Q: The histidine triad nucleotide-binding protein from Bacillota offers an awkward surface: lysines and an arginine sit close to aspartates and glutamates, with a histidine, tyrosines and a few greasy side chains between them. How does one antibody Fv answer both charges and still find something to rest on? Here are the sequences, numbered straight along each chain.
Target: MDCLFCKIVAGEIPSKIVYEDDLILGFQDISPVAPFHTLFITKAHYANINELSHQPEELAALFAAIRKYTLHEGLADDGFRVVSNTGLRAQQSVNHVHIHVIGGRDLQWPPG
Starting Fv: VH: DVQLKQSGPGLVQPSQSLSITCTVSGFSLTDYAVHWVRQSPGKGLEWLGVIYRNGRTTYNAAFISRLTISKDNSKSQVFFKMNSLQANDTGIYYCGRLFGIYGLDYWGQGTSVTVSS VL: DIQMTQTTSSLSASLGDRVTISCRASQDIDNDVNWYQQKPDGTVKLLIYYAKYLHSGVPSRFSGSGSGTDYSLTISNLEQEDIATYFCQQDDEFPLTFGGGTKLEIK

This is the structural model for those sequences.
Amino acid sequence: MDCLFCKIVAGEIPSKIVYEDDLILGFQDISPVAPFHTLFITKAHYANINELSHQPEELAALFAAIRKYTLHEGLADDGFRVVSNTGLRAQQSVNHVHIHVIGGRDLQWPPG
Amino acid sequence: DVQLKQSGPGLVQPSQSLSITCTVSGFSLTDYAVHWVRQSPGKGLEWLGVIYRNGRTTYNAAFISRLTISKDNSKSQVFFKMNSLQANDTGIYYCGRLFGIYGLDYWGQGTSVTVSS
Amino acid sequence: DIQMTQTTSSLSASLGDRVTISCRASQDIDNDVNWYQQKPDGTVKLLIYYAKYLHSGVPSRFSGSGSGTDYSLTISNLEQEDIATYFCQQDDEFPLTFGGGTKLEIK
Repeated sequence: MDCLFCKIVAGEIPSKIVYEDDLILGFQDISPVAPFHTLFITKAHYANINELSHQPEELAALFAAIRKYTLHEGLADDGFRVVSNTGLRAQQSVNHVHIHVIGGRDLQWPPG
Repeated sequence: DVQLKQSGPGLVQPSQSLSITCTVSGFSLTDYAVHWVRQSPGKGLEWLGVIYRNGRTTYNAAFISRLTISKDNSKSQVFFKMNSLQANDTGIYYCGRLFGIYGLDYWGQGTSVTVSS
Repeated sequence: DIQMTQTTSSLSASLGDRVTISCRASQDIDNDVNWYQQKPDGTVKLLIYYAKYLHSGVPSRFSGSGSGTDYSLTISNLEQEDIATYFCQQDDEFPLTFGGGTKLEIK
């Protein structure tokens, strides 16, 4: 598979892993936009959240991982934002579904 | 090597405050949360609270009125202070490093605290 | 608060035995359970995290299993150094809570 995130899952590309289970990998974004900026991905390859939505076990596992991460990093109390970019107009640069978890500072509205 | 070394008094009189310093080495307090747990004959292991990487805290509701956890990242020190100690606060107090988001992989040696009348 | 119950407080076994220590949560904790070993000198080590993953440096004779409310720690070839008290602990929600412990002795 010629997918950057599949290579990270396989250990072929190094990353700073902050969460891992059988289905999900969480790792730090290499270009963070906030003091906390973590990517959560399914280990299996799906292009975006619409594709993933047909996989209820993996979808639930993804958000359970985010819940656990934000609880134990203090972001649940502090506040955080999840972002999933789908398609070119939303600036999706990797065609493997990922959720940005962003926090640790005041976040602005509107988002884009 | 990862280490957490605890200091502080072992004997405390009723109504006094307990202060423990947890000095860490082999990791940065900006990368790991530190939790506090005590062990007592009556209640076993009890979680007391956590100080997160960013310095914010969450306390066990049973202790929130008398517990303060703080840190100095540059000195690699976490500070534990609990006020108004009573006999049932007797026990061993531990600091522990959170391993990512999973569990406490390294624990301090413990601070034995006896509250006598 | 989530209550963690270890109904066996003390367990005796022989060297080489397979030993299983049980832990029950008062509600489904979705594998958010860790296992710790406390040696007689008070030293505490993380053995298993997220129900089944072996922490680095822990011998492979230790394993974790379970789901929902019921979880187990297994030692498959008991050694003298395994004399300790074993605690389960949930981290599904705050406050973090521990089981009462199971003290393992060699007979």

A: It has to sort its charges by location. In the starting model, HC R53 and R56 form salt bridges with target E73 and D78, while LC D32 and D91 pair with target K68 and LC D92 with target R67. LC K52 pairs with target D22. Between these, HC Y52 lies over target H72, E73 and G74, and HC I101 fills a patch made by target Y19, K68, Y69 and H72. Structures and binding outcomes alike are computed here; no experiment stands behind them. This start is the first parent.

Q: The first design joins a heavy-chain mutation in CDR-H3, I101W, to a light-chain one in CDR-L1, D32Y. How does the pair fare?

A: It scores below the parent, which stays as it is. HC I101 touches target Y19, K68, Y69 and H72; W101 keeps only Y19 and K68, though its backbone gains a hydrogen bond to V18. LC D32 has a salt bridge with K68, and Y32 replaces it with a hydrogen bond to Y19 while still resting on K68. A likely reason is that the new contacts don't repay the lost charge pair and the narrower hydrophobic contact, but the design can't say which mutation costs more.

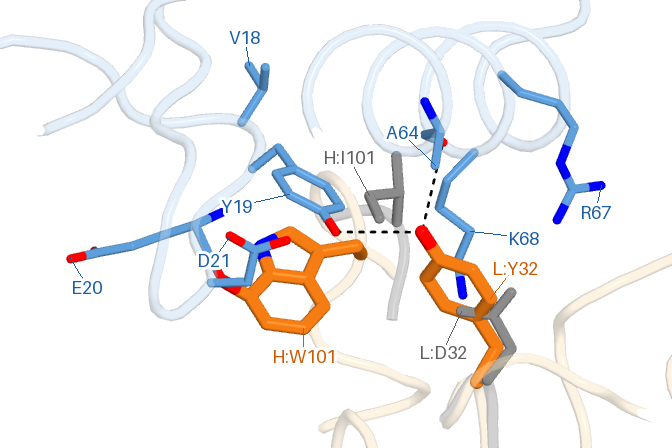
HC I101W and LC D32Y beside target Y19, K68 and neighboring residues, with the old side chains in gray, the new ones in orange and the target in blue. Dashes in these pictures mark polar contacts in a single prediction; the description keeps to bonds found in a majority of the models.

Q: Two light-chain mutations come next: D32P in CDR-L1 and K52R in CDR-L2. One removes a charge, the other keeps it.

A: This design scores far below the parent, so neither mutation is kept. The parent's D32 pairs with target K68 and its K52 with target D22. The variant has no reliably predicted placement, so its new contacts can't be read. Proline has no charge to offer K68, which may contribute. Arginine keeps the positive charge that suits D22, so the contacts give no clear case against K52R.

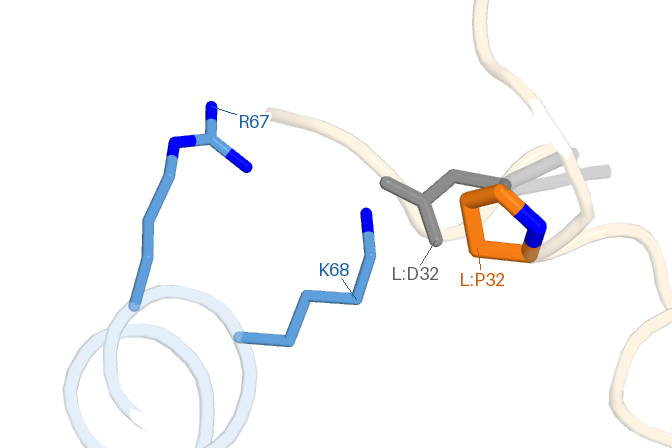
LC D32P near target R67 and K68.

Q: What about a single mutation in CDR-H2, HC R56S, which trades a long basic side chain for a short polar one?

A: It scores below the parent, and R56 stays. The arginine lies along target D78 and forms a salt bridge with it; S56 makes no lasting contact with the target. The neighboring HC T58 also loses its hydrogen bond to D77. HC F99 picks up I17 and V18, but that doesn't rescue the prediction. The probable reason is simple: serine is too short and has no charge for the acidic D78.

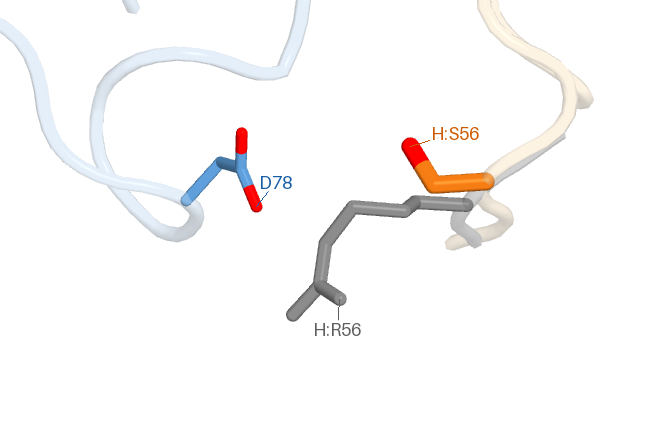
HC R56S facing target D78.

Q: Now two heavy-chain tyrosines become glutamine together: Y52Q in CDR-H2 and Y102Q in CDR-H3.

A: The pair scores far below the parent, which is unchanged. In the parent, Y52 covers target H72, E73 and G74, while Y102 rests on Y19 and hydrogen-bonds to the backbone of E20. No trustworthy pose emerges for the variant. Losing two aromatic rings at once plausibly strips away much of the contact surface, though the design doesn't separate one position from the other.

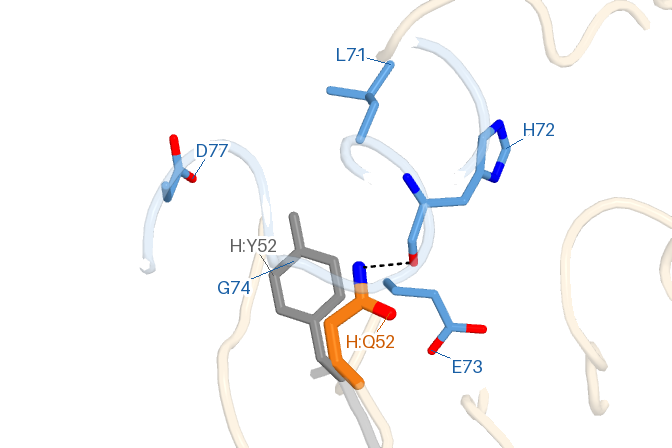
HC Y52Q near target H72, E73 and G74.

Q: LC Y53F, in CDR-L2, removes only a hydroxyl. Does that matter?

A: It does in the prediction: the design scores below the parent, and Y53 is retained. The tyrosine lies against target D21 and hydrogen-bonds to D22, through both that residue's side chain and its backbone. F53 keeps the ring but is left with only a loose approach to D22. Because this mutation stands alone, the inference is fairly clean: beside two aspartates, the polar hydroxyl is worth more than the ring by itself.

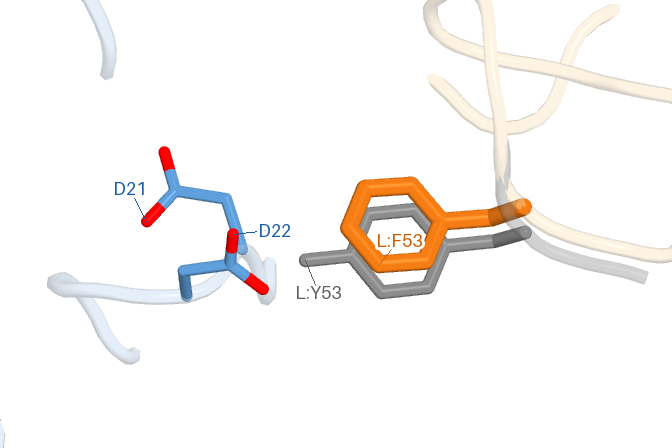
LC Y53F beside target D21 and D22.

Q: The same kind of change now appears on the heavy chain, Y52F in CDR-H2, together with G100V in CDR-H3.

A: This design scores above the parent and becomes the new parent, carrying both mutations. F52 holds the tyrosine's place over target H72, E73 and G74. G100 has no lasting contact with the target, whereas V100 reaches Y19 and Y69. HC R53 also now lies against E73. Added hydrophobic contact from valine may explain the gain, but the two mutations come together, so neither can claim it. At position 52, at least, the hydroxyl made no hydrogen bond that could be lost.

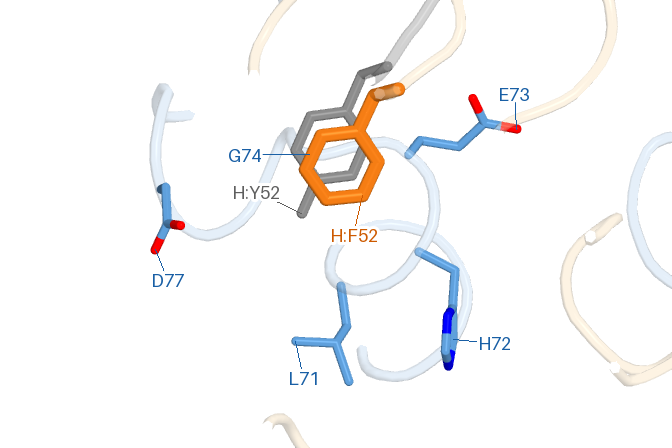
HC Y52F over target H72, E73 and G74.

Q: With F52 and V100 in place, HC R56K in CDR-H2 swaps one basic residue for another. What changes?

A: Almost nothing: it scores level with the parent, and R56 is kept. Lysine, like arginine, lies along target D78 and makes a salt bridge with it. Set beside R56S, this suggests that a long, positively charged side chain is what matters here, rather than arginine in particular.

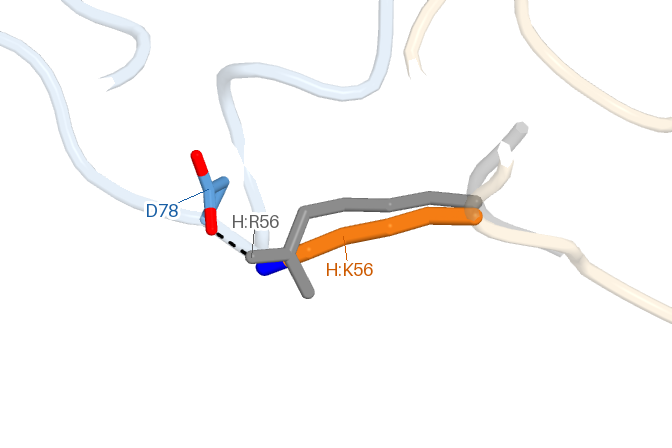
HC R56K at target D78.

Q: And LC D92Q, in CDR-L3, where an acid becomes a neutral amide?

A: This design also scores level with the parent, so D92 remains. The aspartate has a salt bridge with target R67, and its backbone hydrogen-bonds to the same residue. Q92 loses the salt bridge but keeps the backbone bond. HC R53 also loses its touch on E73. The surviving backbone bond may be enough to hold this spot, which would make the charge at 92 less important than it looks.

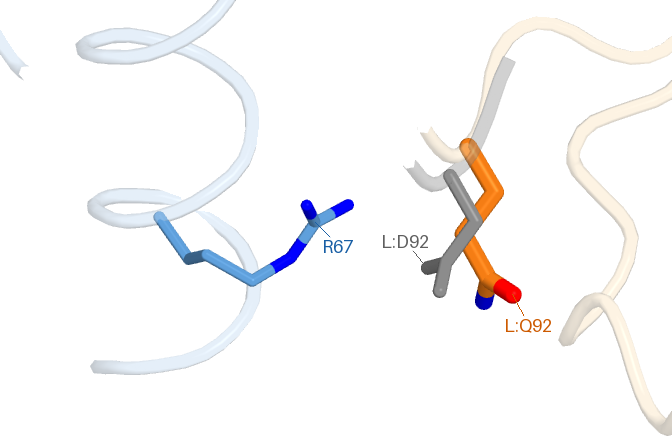
LC D92Q near target R67.

Q: Two heavy-chain mutations cut down hydrophobic side chains: F52L in CDR-H2 and I101G in CDR-H3.

A: Together they score far below the parent, which stands. F52 covers target H72, E73 and G74; L52 holds on to the first two and loses G74. I101 rests on Y19 and K68, while G101 has almost nothing to offer them. V100 gains H72 and HC Y102 gains E20, but HC R56 no longer lies against D78, and LC D32 loses a salt bridge with R67. Less hydrophobic bulk at the center is the likely trouble, with the blame unassigned between the two positions.

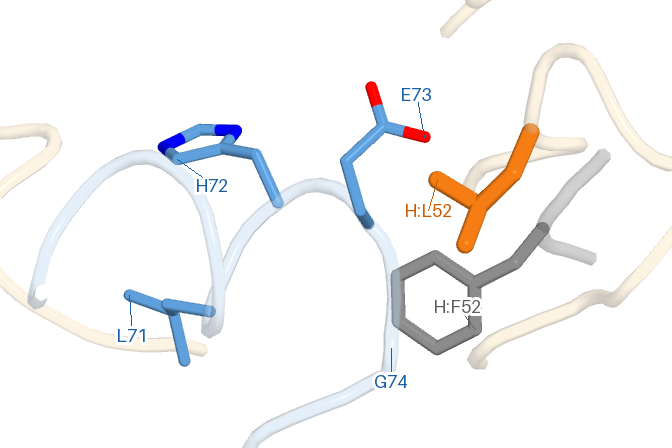
HC F52L near target H72, E73 and G74.

Q: LC F94L, in CDR-L3, is another swap from aromatic to aliphatic, this time alone.

A: It scores level with the parent, and F94 stays. The phenylalanine touches target L71 and H72; L94 keeps L71 only, and HC I101 loses its contact with K68. Leucine is still hydrophobic, which probably suffices against another leucine. The ring seems optional here.

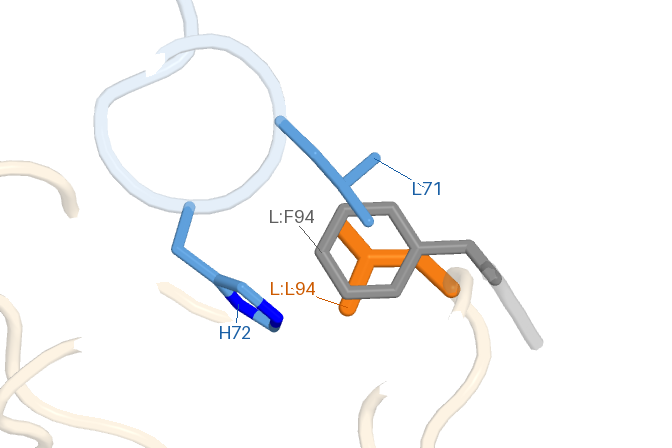
LC F94L beside target L71 and H72.

Q: Next, still in CDR-L3, come LC D91W and LC L96F, two mutations that add aromatic bulk.

A: The design scores below the parent, so both are dropped. D91 has a salt bridge with target K68, rests on H72 and bonds to it through its backbone. W91 keeps both H72 interactions but can't pair with K68. F96 gains a firmer hold on H72, and LC D30 takes up a salt bridge with K68. Against that, HC L98 and LC F94 lose H72, and HC R53 loses E73. Extra bulk around H72 may simply displace neighbors that were already using it.

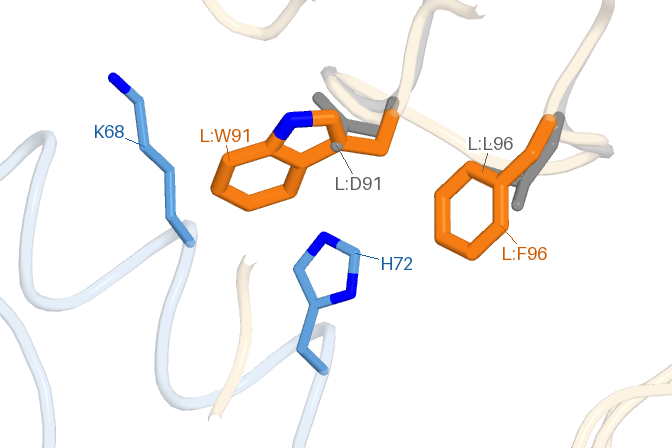
LC D91W and L96F around target K68 and H72.

Q: Two adjacent CDR-H2 mutations follow: HC F52S and HC R53F.

A: This pair scores far below the parent, which is kept. F52 supplies the aromatic cover over target H72, E73 and G74. R53 rests on F36 and E73 and has a salt bridge with E73, despite lying near the like-charged K16. The variant's pose isn't reliable enough to read. The pair removes the ring at 52 and the positive charge at 53, and either loss could plausibly hurt.

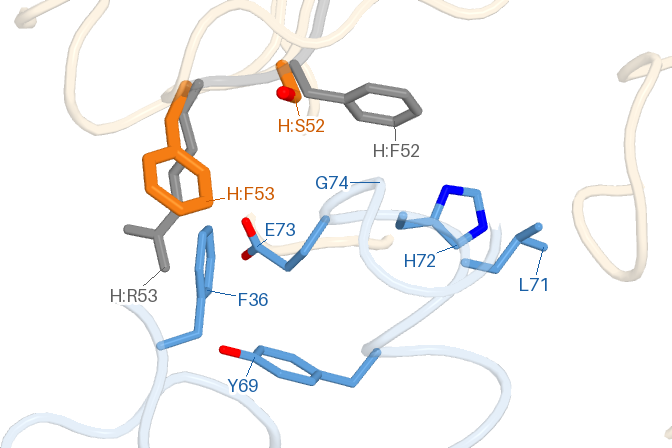
HC R53F and F52S, laid onto the earlier design's pose, near target F36, H72 and E73.

Q: On the light chain, D32N in CDR-L1 and D92Y in CDR-L3 each give up a negative charge facing basic residues. What is the result?

A: The design scores above the parent and replaces it, so N32 and Y92 carry forward. D32 has salt bridges with target R67 and K68; N32 instead hydrogen-bonds to K68 and still rests on it. Y92 loses the salt bridge with R67 but lies against that residue, and its backbone hydrogen bond remains. Polar and aromatic contact may serve these basic residues as well as charge does. The pair shares the credit.

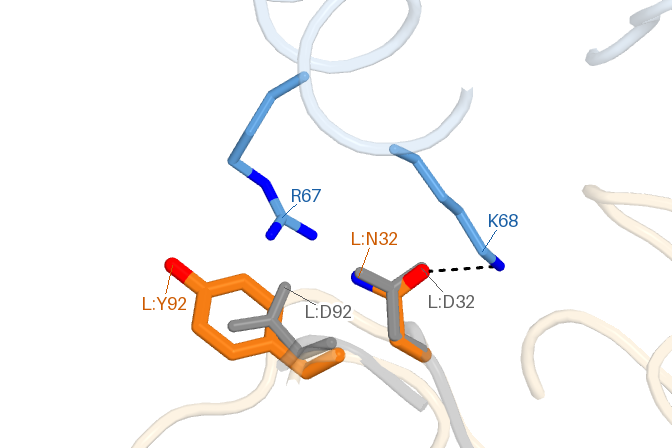
LC D32N and D92Y near target R67 and K68.

Q: HC L98D, in CDR-H3, then puts an acid where a hydrophobic residue was.

A: It scores above the parent and becomes the new one. L98 only rests on target H72; D98 does that and adds a hydrogen bond to it. V100 also gains a backbone bond to H72, and I101 gains D21. In exchange, LC N32 loses its packing on K68, LC Y50 moves from D21 to K68, and the backbone bond from LC D91 to H72 disappears. As the only mutation, L98D earns the gain, probably because a polar histidine suits a polar, acidic partner.

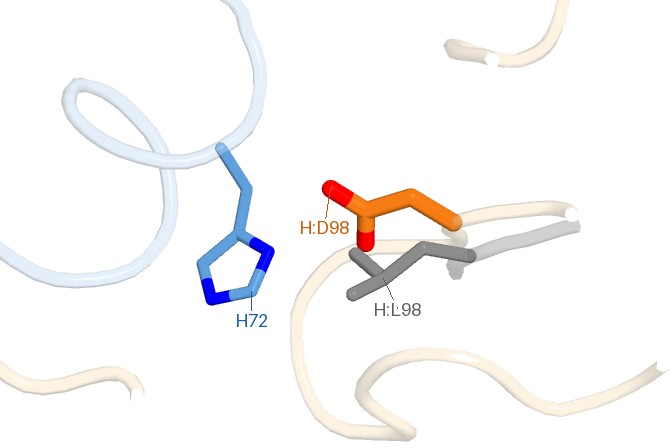
HC L98D beside target H72.

Q: Finally, HC R53N in CDR-H2 is paired with HC G103Q in CDR-H3.

A: This design scores far below the parent, which is left unchanged. R53 lies on target F36 and E73 and has a salt bridge with E73; G103 only comes near H72. No dependable pose is predicted for the variant. Asparagine is shorter and uncharged, so it can't replace the pairing with E73, but the glutamine at 103 may also contribute.

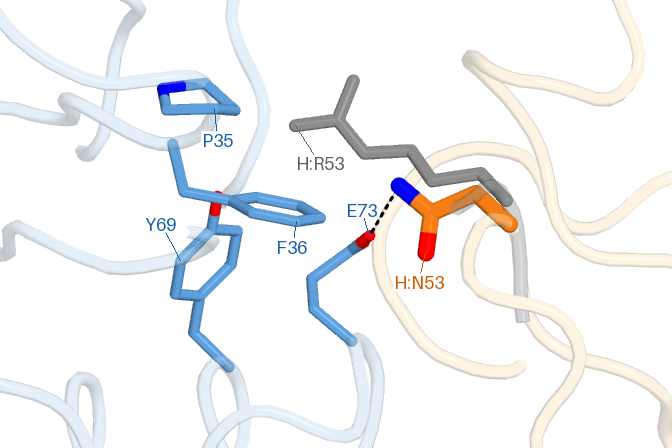
HC R53N near target F36 and E73.

Q: Which design is the best overall, then, and what does it carry?

A: It is the parent left standing, with HC Y52F, L98D and G100V and LC D32N and D92Y. It scores far above the starting Fv, and its interface is predicted with confidence.
Final Fv: VH: DVQLKQSGPGLVQPSQSLSITCTVSGFSLTDYAVHWVRQSPGKGLEWLGVIFRNGRTTYNAAFISRLTISKDNSKSQVFFKMNSLQANDTGIYYCGRDFVIYGLDYWGQGTSVTVSS VL: DIQMTQTTSSLSASLGDRVTISCRASQDIDNNVNWYQQKPDGTVKLLIYYAKYLHSGVPSRFSGSGSGTDYSLTISNLEQEDIATYFCQQDYEFPLTFGGGTKLEIK

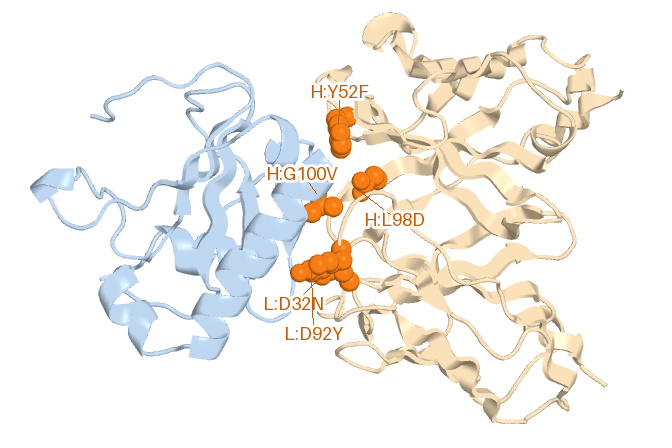
The whole final complex, with the target in pale blue, the binder in pale orange and the side chains that differ from the start as orange spheres.

Q: What does this target want from a binder?

A: The predictions favor matching each patch in kind. Against the acidic side, HC 56 needs a long basic residue for D78: lysine does as well as arginine, and serine does not. HC R53 appears to do similar work at E73, since designs with phenylalanine or asparagine there fall far below, though always with a second mutation. LC 53 wants tyrosine, hydroxyl included, beside D21 and D22.

In the middle, HC 52 favors an aromatic ring over H72, E73 and G74. Glutamine, leucine and serine all appear in designs that score far below, again in company. Hydrophobic V100 and I101 fill the patch around Y19, K68 and Y69; neither tryptophan nor glycine at 101 appears in a successful design. At H72, HC D98 is the clearest single gain.

On the basic side, a negative charge isn't needed everywhere. LC 92 tolerates glutamine and, paired with N32, does well as tyrosine at R67. LC D91 still pairs with K68, and its replacement by tryptophan, alongside L96F, is predicted to cost binding. LC 94 accepts phenylalanine or leucine against L71.

What to avoid is shortening or neutralizing the basic residues that face E73 and D78, trimming the hydrophobic center, and assuming that more bulk near H72 must help.